Mutations in a nanobody against a DnaA N-terminal domain-containing protein

Target, a DnaA N-terminal domain-containing protein from Actinomycetota: MELIEIKQRWNDVLDDLESTNRIVWIAFFDARLASCVDNVLLLDFSDATKFPDGHDLKSNLDQKHLDAVEASILKVFGIPLTVRIK

Starting nanobody: QVQLQESGGGLVQAGGSLRLSCAASGRTSGIKTTGWYRQAPGKEREFVATIFTFGYIYYADSVKGRFTISRDNAKNTVYLQMNSLKPEDTAVYYCAALTLDPPSPGSRSPVRTYWGQGTQVTVSS

The predicted pose of the binder on its target:
């Protein structure tokens, strides 16, 4: 799936995540979409707004957080993507 | 598309209080969180507090218990009540709003940050 196609509907993914997993949404909503190669979506937090407790959210991201994002992606696009942090 | 105007800064003695205001105008319906950052001379800008549209609030550890962020939706205004001020709170305080912009094929990220011009807070000892 091409990065431009993902960007087109990324707000739908974020809206679903906000409604189902607000804490996860807080950690991810300001991530940049860096690339999508072989259905691996790479997220970049280097330019994200610094919330000091947000570093705990970002640095403590676990598979449950990534699973929640991937679940919202599957719901919106109908295609599974693997989410990785740059 | 979003303009932010800070006000309420000034000179205050240590232990005193100030209330900052951040009035938002323009296309404000896309704002997800509005908050405050500060920058002291020679230092990097640091987070102070933010409030999400669904009511969730974050504070930096250095201001917890002394500062309170709040919002008046009717006025599109976010406030920072700063109590028990210390000389180390001296900085330019910036309001920031994070929005989700409409989808754009050329955009790298749906999130956009809008900044105010800043308001000076000076705490004398």
């Amino acid at each position: 799936m091409e990065l431009i196609e993902i960007k087109q509907r990324w707000n739908d993914v974020l809206d679903d995540l906000e409604s189902t997993n607000r804490i996860v949404w807080i950690a991810f909503f300001d991530a940049r979409l860096a690339s999508c190669v072989d259905n691996v979506l790479l997220l970049d937090f280097s330019d994200a707004t610094k919330f000091p407790d947000g570093h705990d959210l970002k640095s403590n991201l676990d598979q449950k957080h990534l699973d929640a994002v991937e679940a919202s992606i599957l719901k919106v696009f109908g295609i599974p993507l693997t989410v990785r942090i740059k | 598309q979003v303009q932010l105007q800070e006000s309420g800064g000034g000179l205050v003695q240590a232990g005193g209080s100030l209330r900052l205001s951040c009035a938002a105008s323009g296309r404000t319906s896309g704002i997800k969180t509005t908050g405050w950052y500060r920058q002291a001379p020679g230092k990097e800008r640091e987070f102070v507090a933010t409030i999400f549209t669904f009511g969730y609030i974050y504070y930096a550890d250095s201001v917890k218990g002394r500062f309170t962020i709040s919002r008046d939706n009717a006025k599109n205004t976010v406030y920072l009540q700063m109590n028990s001020l210390k000389p180390e709170d001296t900085a330019v305080y910036y309001c920031a709003a994070l929005t989700l912009d409409p989808p754009s094929p050329g955009s790298r990220s749906p999130v956009r940050t809008y900044w105010g011009q800043g308001t000076q807070v000076t705490v004398s000892s």

The target's site combines hydrophobic helix residues (Trp10, Leu14, Trp25, Ile26, Phe29) with polar ones (Lys7, Asn11, Glu18, Arg22). It also takes in a strand carrying Arg32 and Leu33, and loop residues such as Asp30 and Phe51. Numbering is sequential along each chain and follows no antibody scheme.

All structures and binding outcomes here are computed rather than measured. Each design is made from, and compared with, the best so far, called the reference; initially this is the starting nanobody. Mutated residues always belong to the binder.

1. Q: In CDR2, Thr53 grazes target Glu18, and Phe54 lies against target Glu18, Arg22, Trp25 and Ile26. In CDR3, Arg108 touches target Arg32. What is the impact of T53A/F54L/R108N on binding strength?
A: Predicted strength decreases, and no reliable pose emerges. Shrinking Phe54 may cost packing, but the three effects cannot be separated.

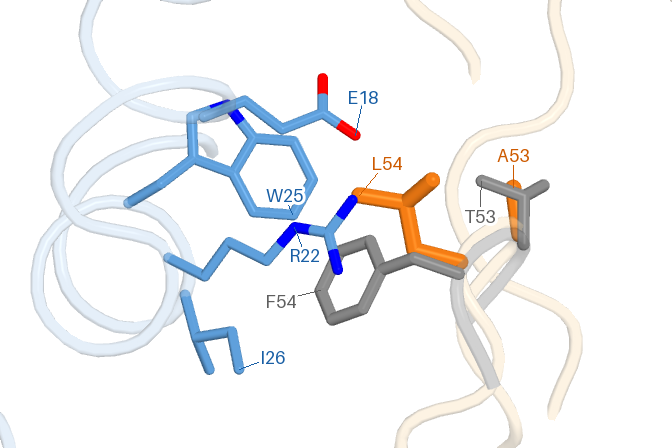
F54L and T53A overlaid on the reference pose, with old side chains gray, new ones orange, and target Glu18, Arg22, Trp25 and Ile26 blue. In every panel, a dashed line is a polar contact in that particular model; the description keeps to bonds found in a majority of the models.

2. Q: Leu100 in CDR3 rests on target Leu14. Does L100H strengthen the binder's hold?
A: No, predicted binding gets weaker, and the binder's placement is uncertain. A polar ring probably suits this hydrophobic spot less well than leucine does.

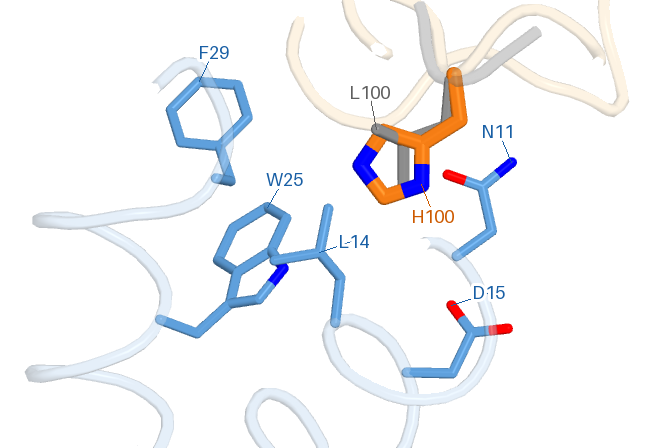
L100H with target Asn11, Leu14, Trp25 and Phe29.

3. Q: Phe54 spans target Glu18, Arg22, Trp25 and Ile26. Is F54S alone favourable or unfavourable for binding?
A: Unfavourable in the prediction, which gives no dependable pose. Serine is probably too short to replace the ring's contacts with this helix.

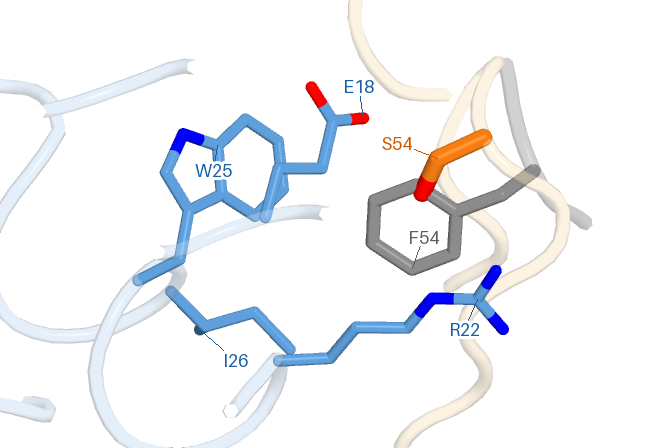
F54S with target Glu18, Arg22, Trp25 and Ile26.

4. Q: Phe52 in CDR2 sits on target Trp25, Ile26 and Phe29, while Asp101 in CDR3 makes a backbone hydrogen bond to target Asn11. Plainly, does F52A/D101L help or harm binding?
A: It harms predicted binding and leaves the pose unresolved. Removing a ring from a hydrophobic patch is a plausible cause, though D101L may contribute.

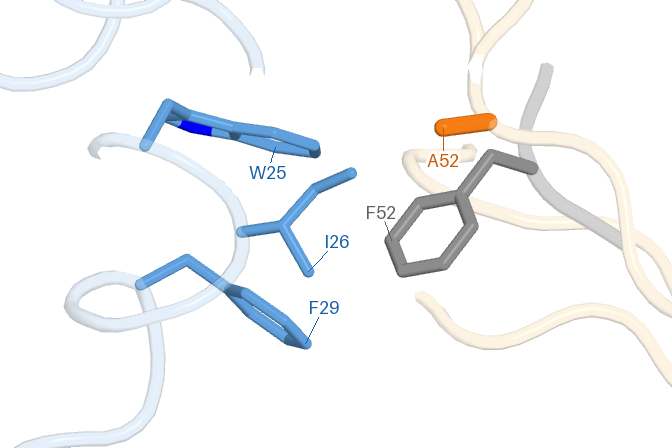
F52A with target Trp25, Ile26 and Phe29.

5. Q: Phe54 covers the target helix around Arg22, Tyr58 in CDR2 meets target Ile26 and Leu57, and Pro105 in CDR3 brushes target Ile4. How does F54Y/Y58F/P105E affect binding strength?
A: Computed strength decreases. Both aromatic swaps are conservative, and without a trustworthy pose there are no contacts to explain the loss.

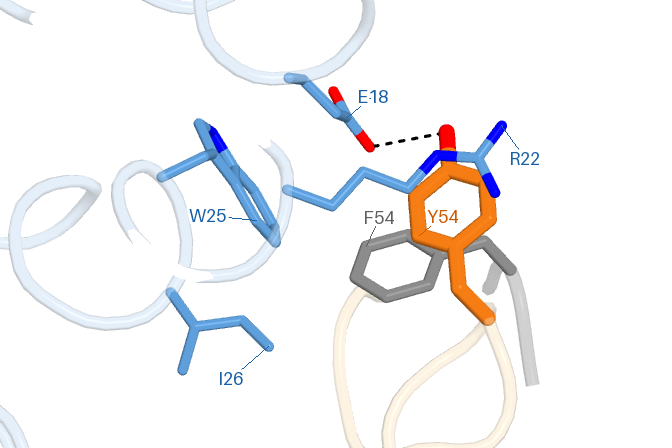
F54Y with target Glu18, Arg22, Trp25 and Ile26.

6. Q: Arg108 lies against target Arg32, which is also positively charged. Does R108S tighten the binder's hold?
A: Yes, predicted binding strengthens, and this design becomes the reference. Ser108 touches and hydrogen-bonds to target Arg32, and its backbone pairs with that of target Leu33. A small polar residue probably relieves repulsion and lets the loop settle against the strand. Design 1 also removes this charge, but with a different residue and other mutations alongside.

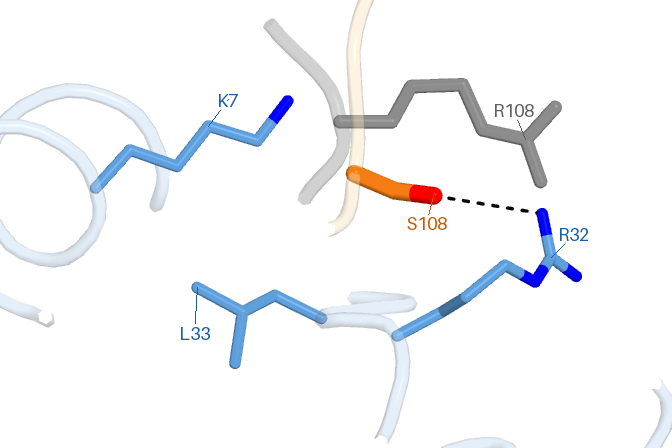
R108S with target Lys7, Arg32 and Leu33.

7. Q: Lys32 in CDR1 forms a salt bridge with target Glu18 and leans on target Trp25. Is K32Y favourable or unfavourable?
A: Strongly unfavourable for predicted binding, with no credible pose. Lysine seems to suit both partners, offering a charge to the acid and a hydrocarbon stem to the ring. Tyrosine cannot supply the charge.

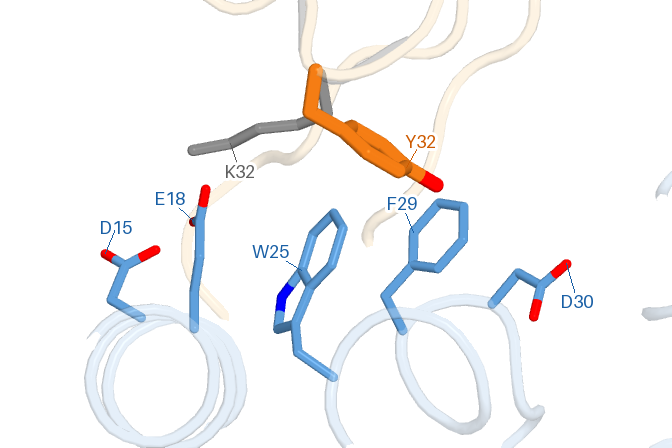
K32Y overlaid on the reference pose, with target Asp15, Glu18 and Trp25.

8. Q: Pro102 in CDR3 only just reaches target Asn11. Does P102G help or harm binding?
A: It helps in the prediction and is carried forward. Binder Gly102 and Leu100 both gain backbone hydrogen bonds to target Asn11, and binder Pro103 settles onto target Lys7 and Trp10. Framework Tyr37 loses its hydrogen bond to target Lys50's backbone. Glycine's flexibility probably lets CDR3 fit the helix more closely.

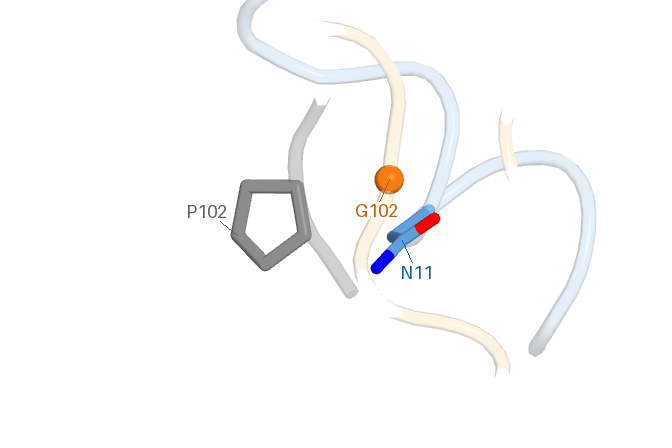
P102G with target Asn11.

9. Q: Ser108 touches and hydrogen-bonds to target Arg32 and Leu33. What does S108G do to binding strength?
A: Predicted strength falls sharply. The pose shifts, and Gly108 makes no lasting contact. Binder Leu98 leaves target Phe29, and binder Leu100 leaves target Asn11 and Leu14, although binder Ser104 gains a backbone bond to that asparagine. Serine apparently anchors the loop, so removing arginine's charge is not enough.

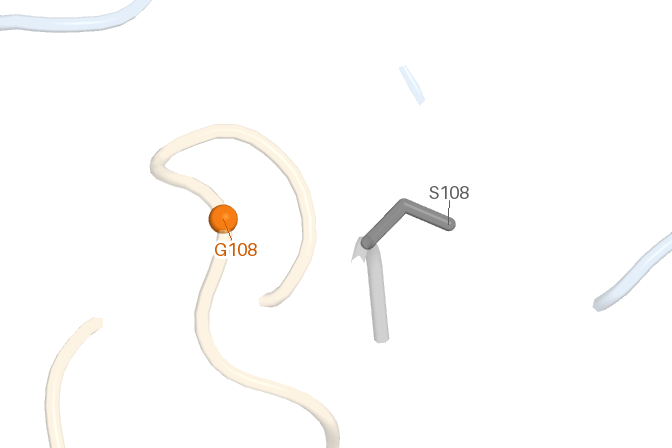
S108G, with the old binder laid onto the new pose.

10. Q: Tyr56 in CDR2 contacts target Ile23 and Ile26, while Pro103 contacts target Lys7, Trp10 and Leu33. Does Y56E/P103I strengthen the hold?
A: Yes, modelled binding strengthens, making this the reference. Glu56 stays on target Ile26 and forms a salt bridge with target Arg22, while Ile103 keeps only target Lys7. Binder Phe54 comes off target Trp25 and Ile26, and binder Pro105 trades target Ile4 for a backbone bond to Lys7. The charge pair is the likelier benefit, though this design does not isolate it.

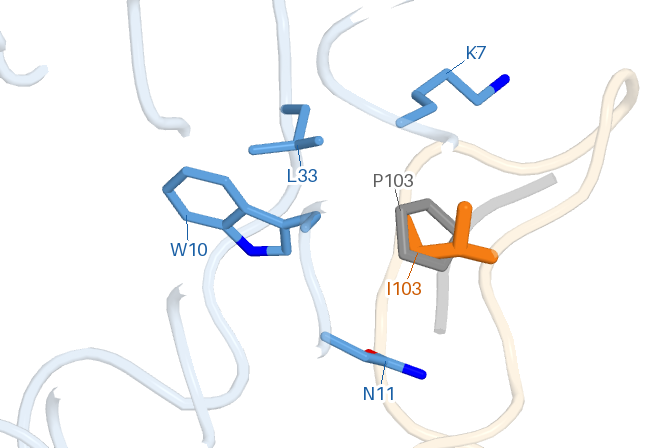
P103I with target Lys7, Trp10, Asn11 and Leu33.

11. Q: Phe54 now touches target Glu18 and Arg22, and Tyr58 nestles among target Ile26, Phe51, Pro52 and Leu57. Is F54P/Y58N favourable or unfavourable?
A: Highly unfavourable, as computed. Pro54 retains only target Arg22, and Asn58 has no stable partner. Binder Thr50 and Phe52 lose target Phe51, and Phe52 also loses target Trp25. Lost aromatic packing, a proline distorting CDR2, or both could be responsible.

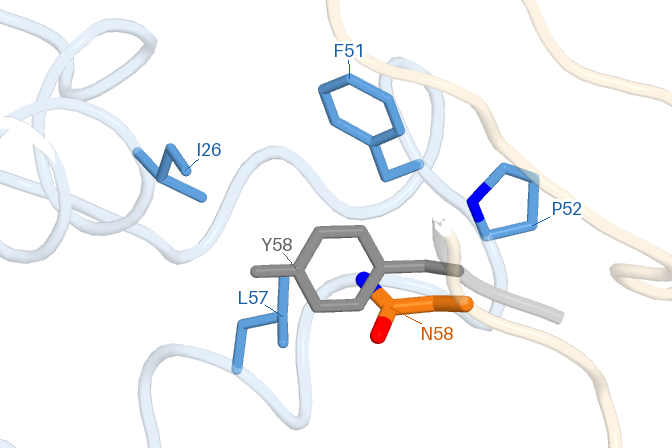
Y58N with target Ile26, Phe51, Pro52 and Leu57.

12. Q: Pro110 in CDR3 sits against target Trp10, Leu14, Asp30 and Ala31. Put simply, does P110N help or harm?
A: It greatly harms predicted binding. Asn110 hydrogen-bonds to target Asn11 instead of filling that patch. Binder Ser104 and Pro105 lose backbone bonds to target Lys7, and binder Ser108 loses a bond to target Leu33 while gaining contact with Arg32. Proline probably supplies both nonpolar packing and loop shape.

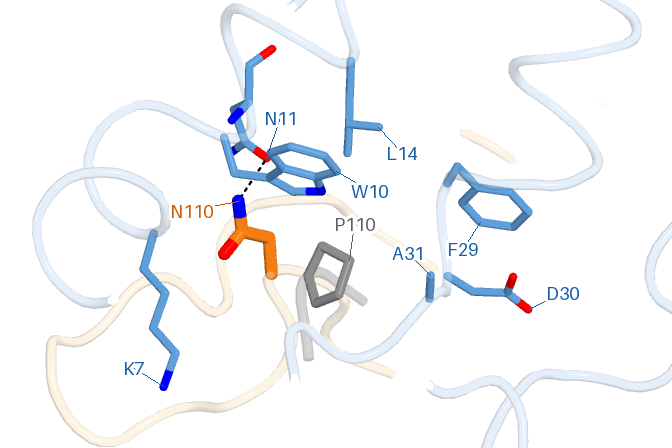
P110N with target Trp10, Asn11, Leu14, Asp30 and Ala31.

13. Q: Lys32 engages target Glu18 and Trp25, Leu100 engages target Asn11, Leu14 and Trp25, and Val111 in CDR3 touches target Phe29 and Asp30. What is the impact of K32M/L100H/V111I?
A: Predicted binding strength drops steeply, and the complex cannot be placed reliably. L100H is already unfavourable alone, and losing the lysine's salt bridge probably adds to the damage. The effect of V111I is unknown.

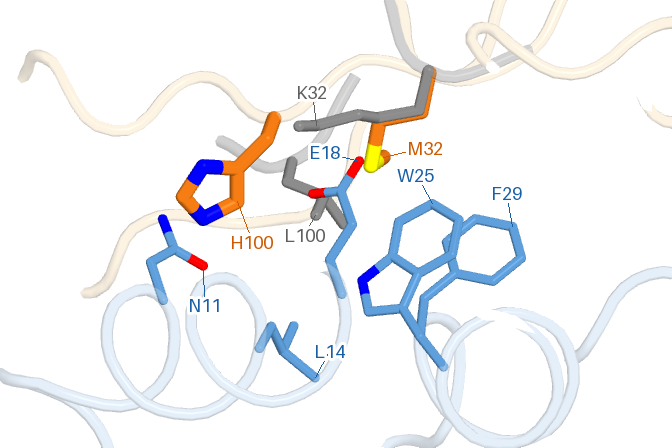
L100H and K32M overlaid on the reference pose, with target Leu14, Glu18 and Trp25.

14. Q: Tyr58 contacts target Ile26, Phe51, Pro52 and Leu57. Does Y58F strengthen binding?
A: No, predicted binding stays roughly where it is, and the reference keeps tyrosine. Phe58 retains target Ile26 and Phe51, while binder Ile103 picks up target Leu33. The ring appears to matter more than its hydroxyl.

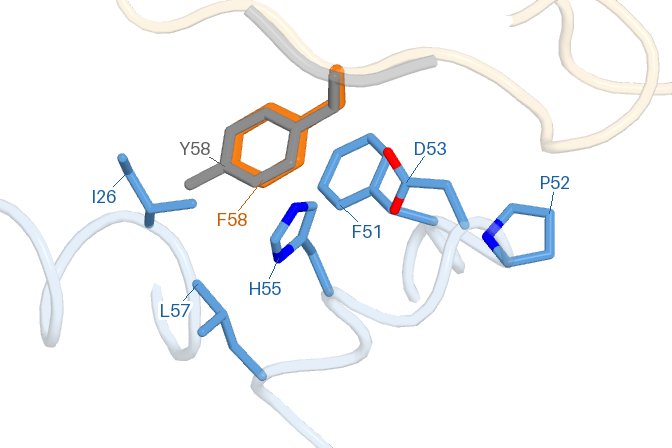
Y58F with target Ile26, Phe51, Pro52 and Leu57.

15. Q: Phe54 rests on target Glu18 and Arg22, while Ser104 and Ser107 in CDR3 make backbone hydrogen bonds to target Lys7. Is F54Q/S104P/S107E favourable or unfavourable?
A: Favourable in the prediction, and all three mutations enter the reference. Gln54 hydrogen-bonds to target Arg22. Glu107 keeps the backbone bond to target Lys7, which binder positions 104 and 105 lose. Binder Leu100 gains target Phe29, and binder Ile103 gains target Trp10 and Leu33 as Ser108 gives up some contact with that leucine. Glutamine may have the reach that serine lacks at position 54, but the surroundings have changed since design 3, and no single mutation can take the credit.

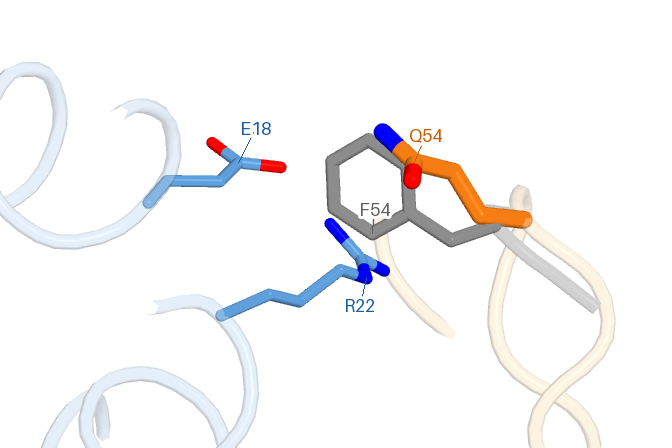
F54Q with target Glu18 and Arg22.

16. Q: Tyr59 in CDR2 has no persistent target contact, and Pro110 lies on target Trp10 and Leu14. Does Y59L/P110G help or harm?
A: It severely harms modelled binding, leaving no convincing pose. Losing the proline is the likely cause, in line with design 12, although Y59L could act indirectly.

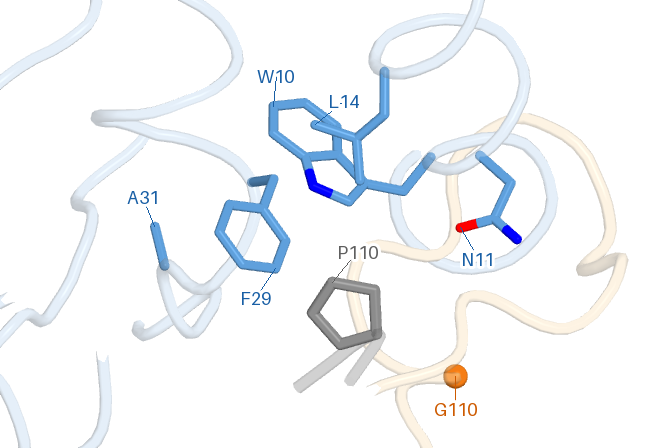
P110G overlaid on the reference pose, with target Trp10, Leu14 and Phe29.

17. Q: Glu56 forms a salt bridge with target Arg22 and touches target Ile26. How does E56Y change binding strength?
A: Predicted strength decreases. Tyr56 lies against target Arg22, Ile23 and Ile26. Binder Gln54 stops packing against that arginine and hydrogen-bonds to target Glu18, while framework Lys64 pairs with target Asp53. This lone reversal suggests that the charge pair at position 56 is worth more than the added contacts.

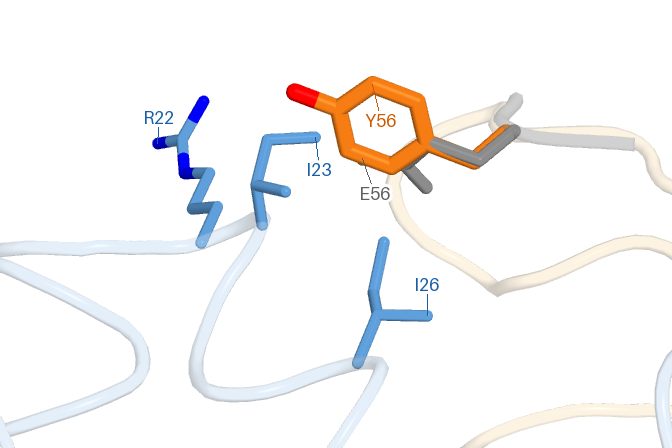
E56Y with target Arg22, Ile23 and Ile26.

18. Q: Val111 sits against target Phe29 and Asp30. Does V111K strengthen the binder's hold?
A: No, computed binding gets weaker. Lys111 gains a salt bridge with target Asp30 and a hydrogen bond to target Asp47's backbone, but leaves Phe29. Binder Leu100 and Pro110 both lose target Leu14. Despite some gains elsewhere, the polar contacts apparently fail to repay the lost hydrophobic packing.

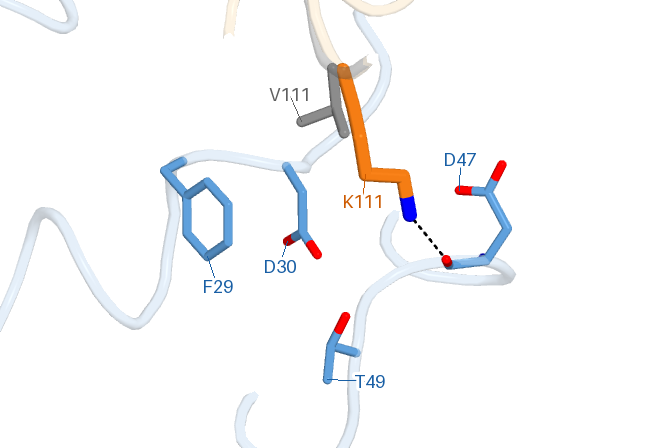
V111K with target Phe29, Asp30, Asp47 and Thr49.

The best overall is design 15, which carries F54Q/Y56E/P102G/P103I/S104P/S107E/R108S. Its predicted binding is far better than the starting nanobody's, and its interface is modelled with confidence.

Final sequence: QVQLQESGGGLVQAGGSLRLSCAASGRTSGIKTTGWYRQAPGKEREFVATIFTQGEIYYADSVKGRFTISRDNAKNTVYLQMNSLKPEDTAVYYCAALTLDGIPPGESSPVRTYWGQGTQVTVSS

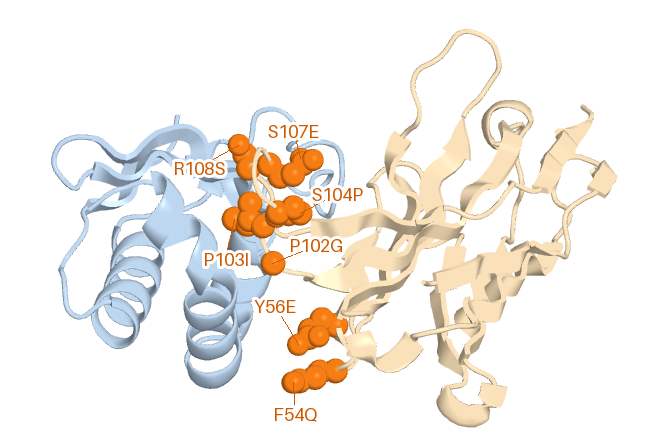
The final complex, with the target pale blue, the binder pale orange and side chains that differ from the start as orange spheres.

The predictions favour a binder that covers the target's hydrophobic surface with nonpolar side chains. In CDR2, aromatic Phe52 and Tyr58 together cover target Trp25, Ile26, Phe29 and the Phe51 loop, and phenylalanine serves about equally at 58. In CDR3, Leu98, Leu100, Ile103, Pro110 and Val111 cover target Trp10, Leu14 and Phe29.

Around this core, they favour matched polar partners: binder Lys32 for target Glu18, binder Glu56 for target Arg22, and a small serine at 108 beside target Arg32 and Leu33. Glycine is preferred to proline at binder position 102, probably for its flexibility. Position 54 seems to need reach, from phenylalanine or, in the final combination, a hydrogen-bonding glutamine.

The predictions disfavour arginine or glycine at binder position 108, serine at 54, histidine at 100, and the tested replacements of Lys32 and Pro110. Removing the ring at 52 or 58 also looks costly, though that evidence comes only from combined mutations. As positions 110 and 111 suggest, a new hydrogen bond or salt bridge is a poor trade when it displaces packing on this target's hydrophobic patch.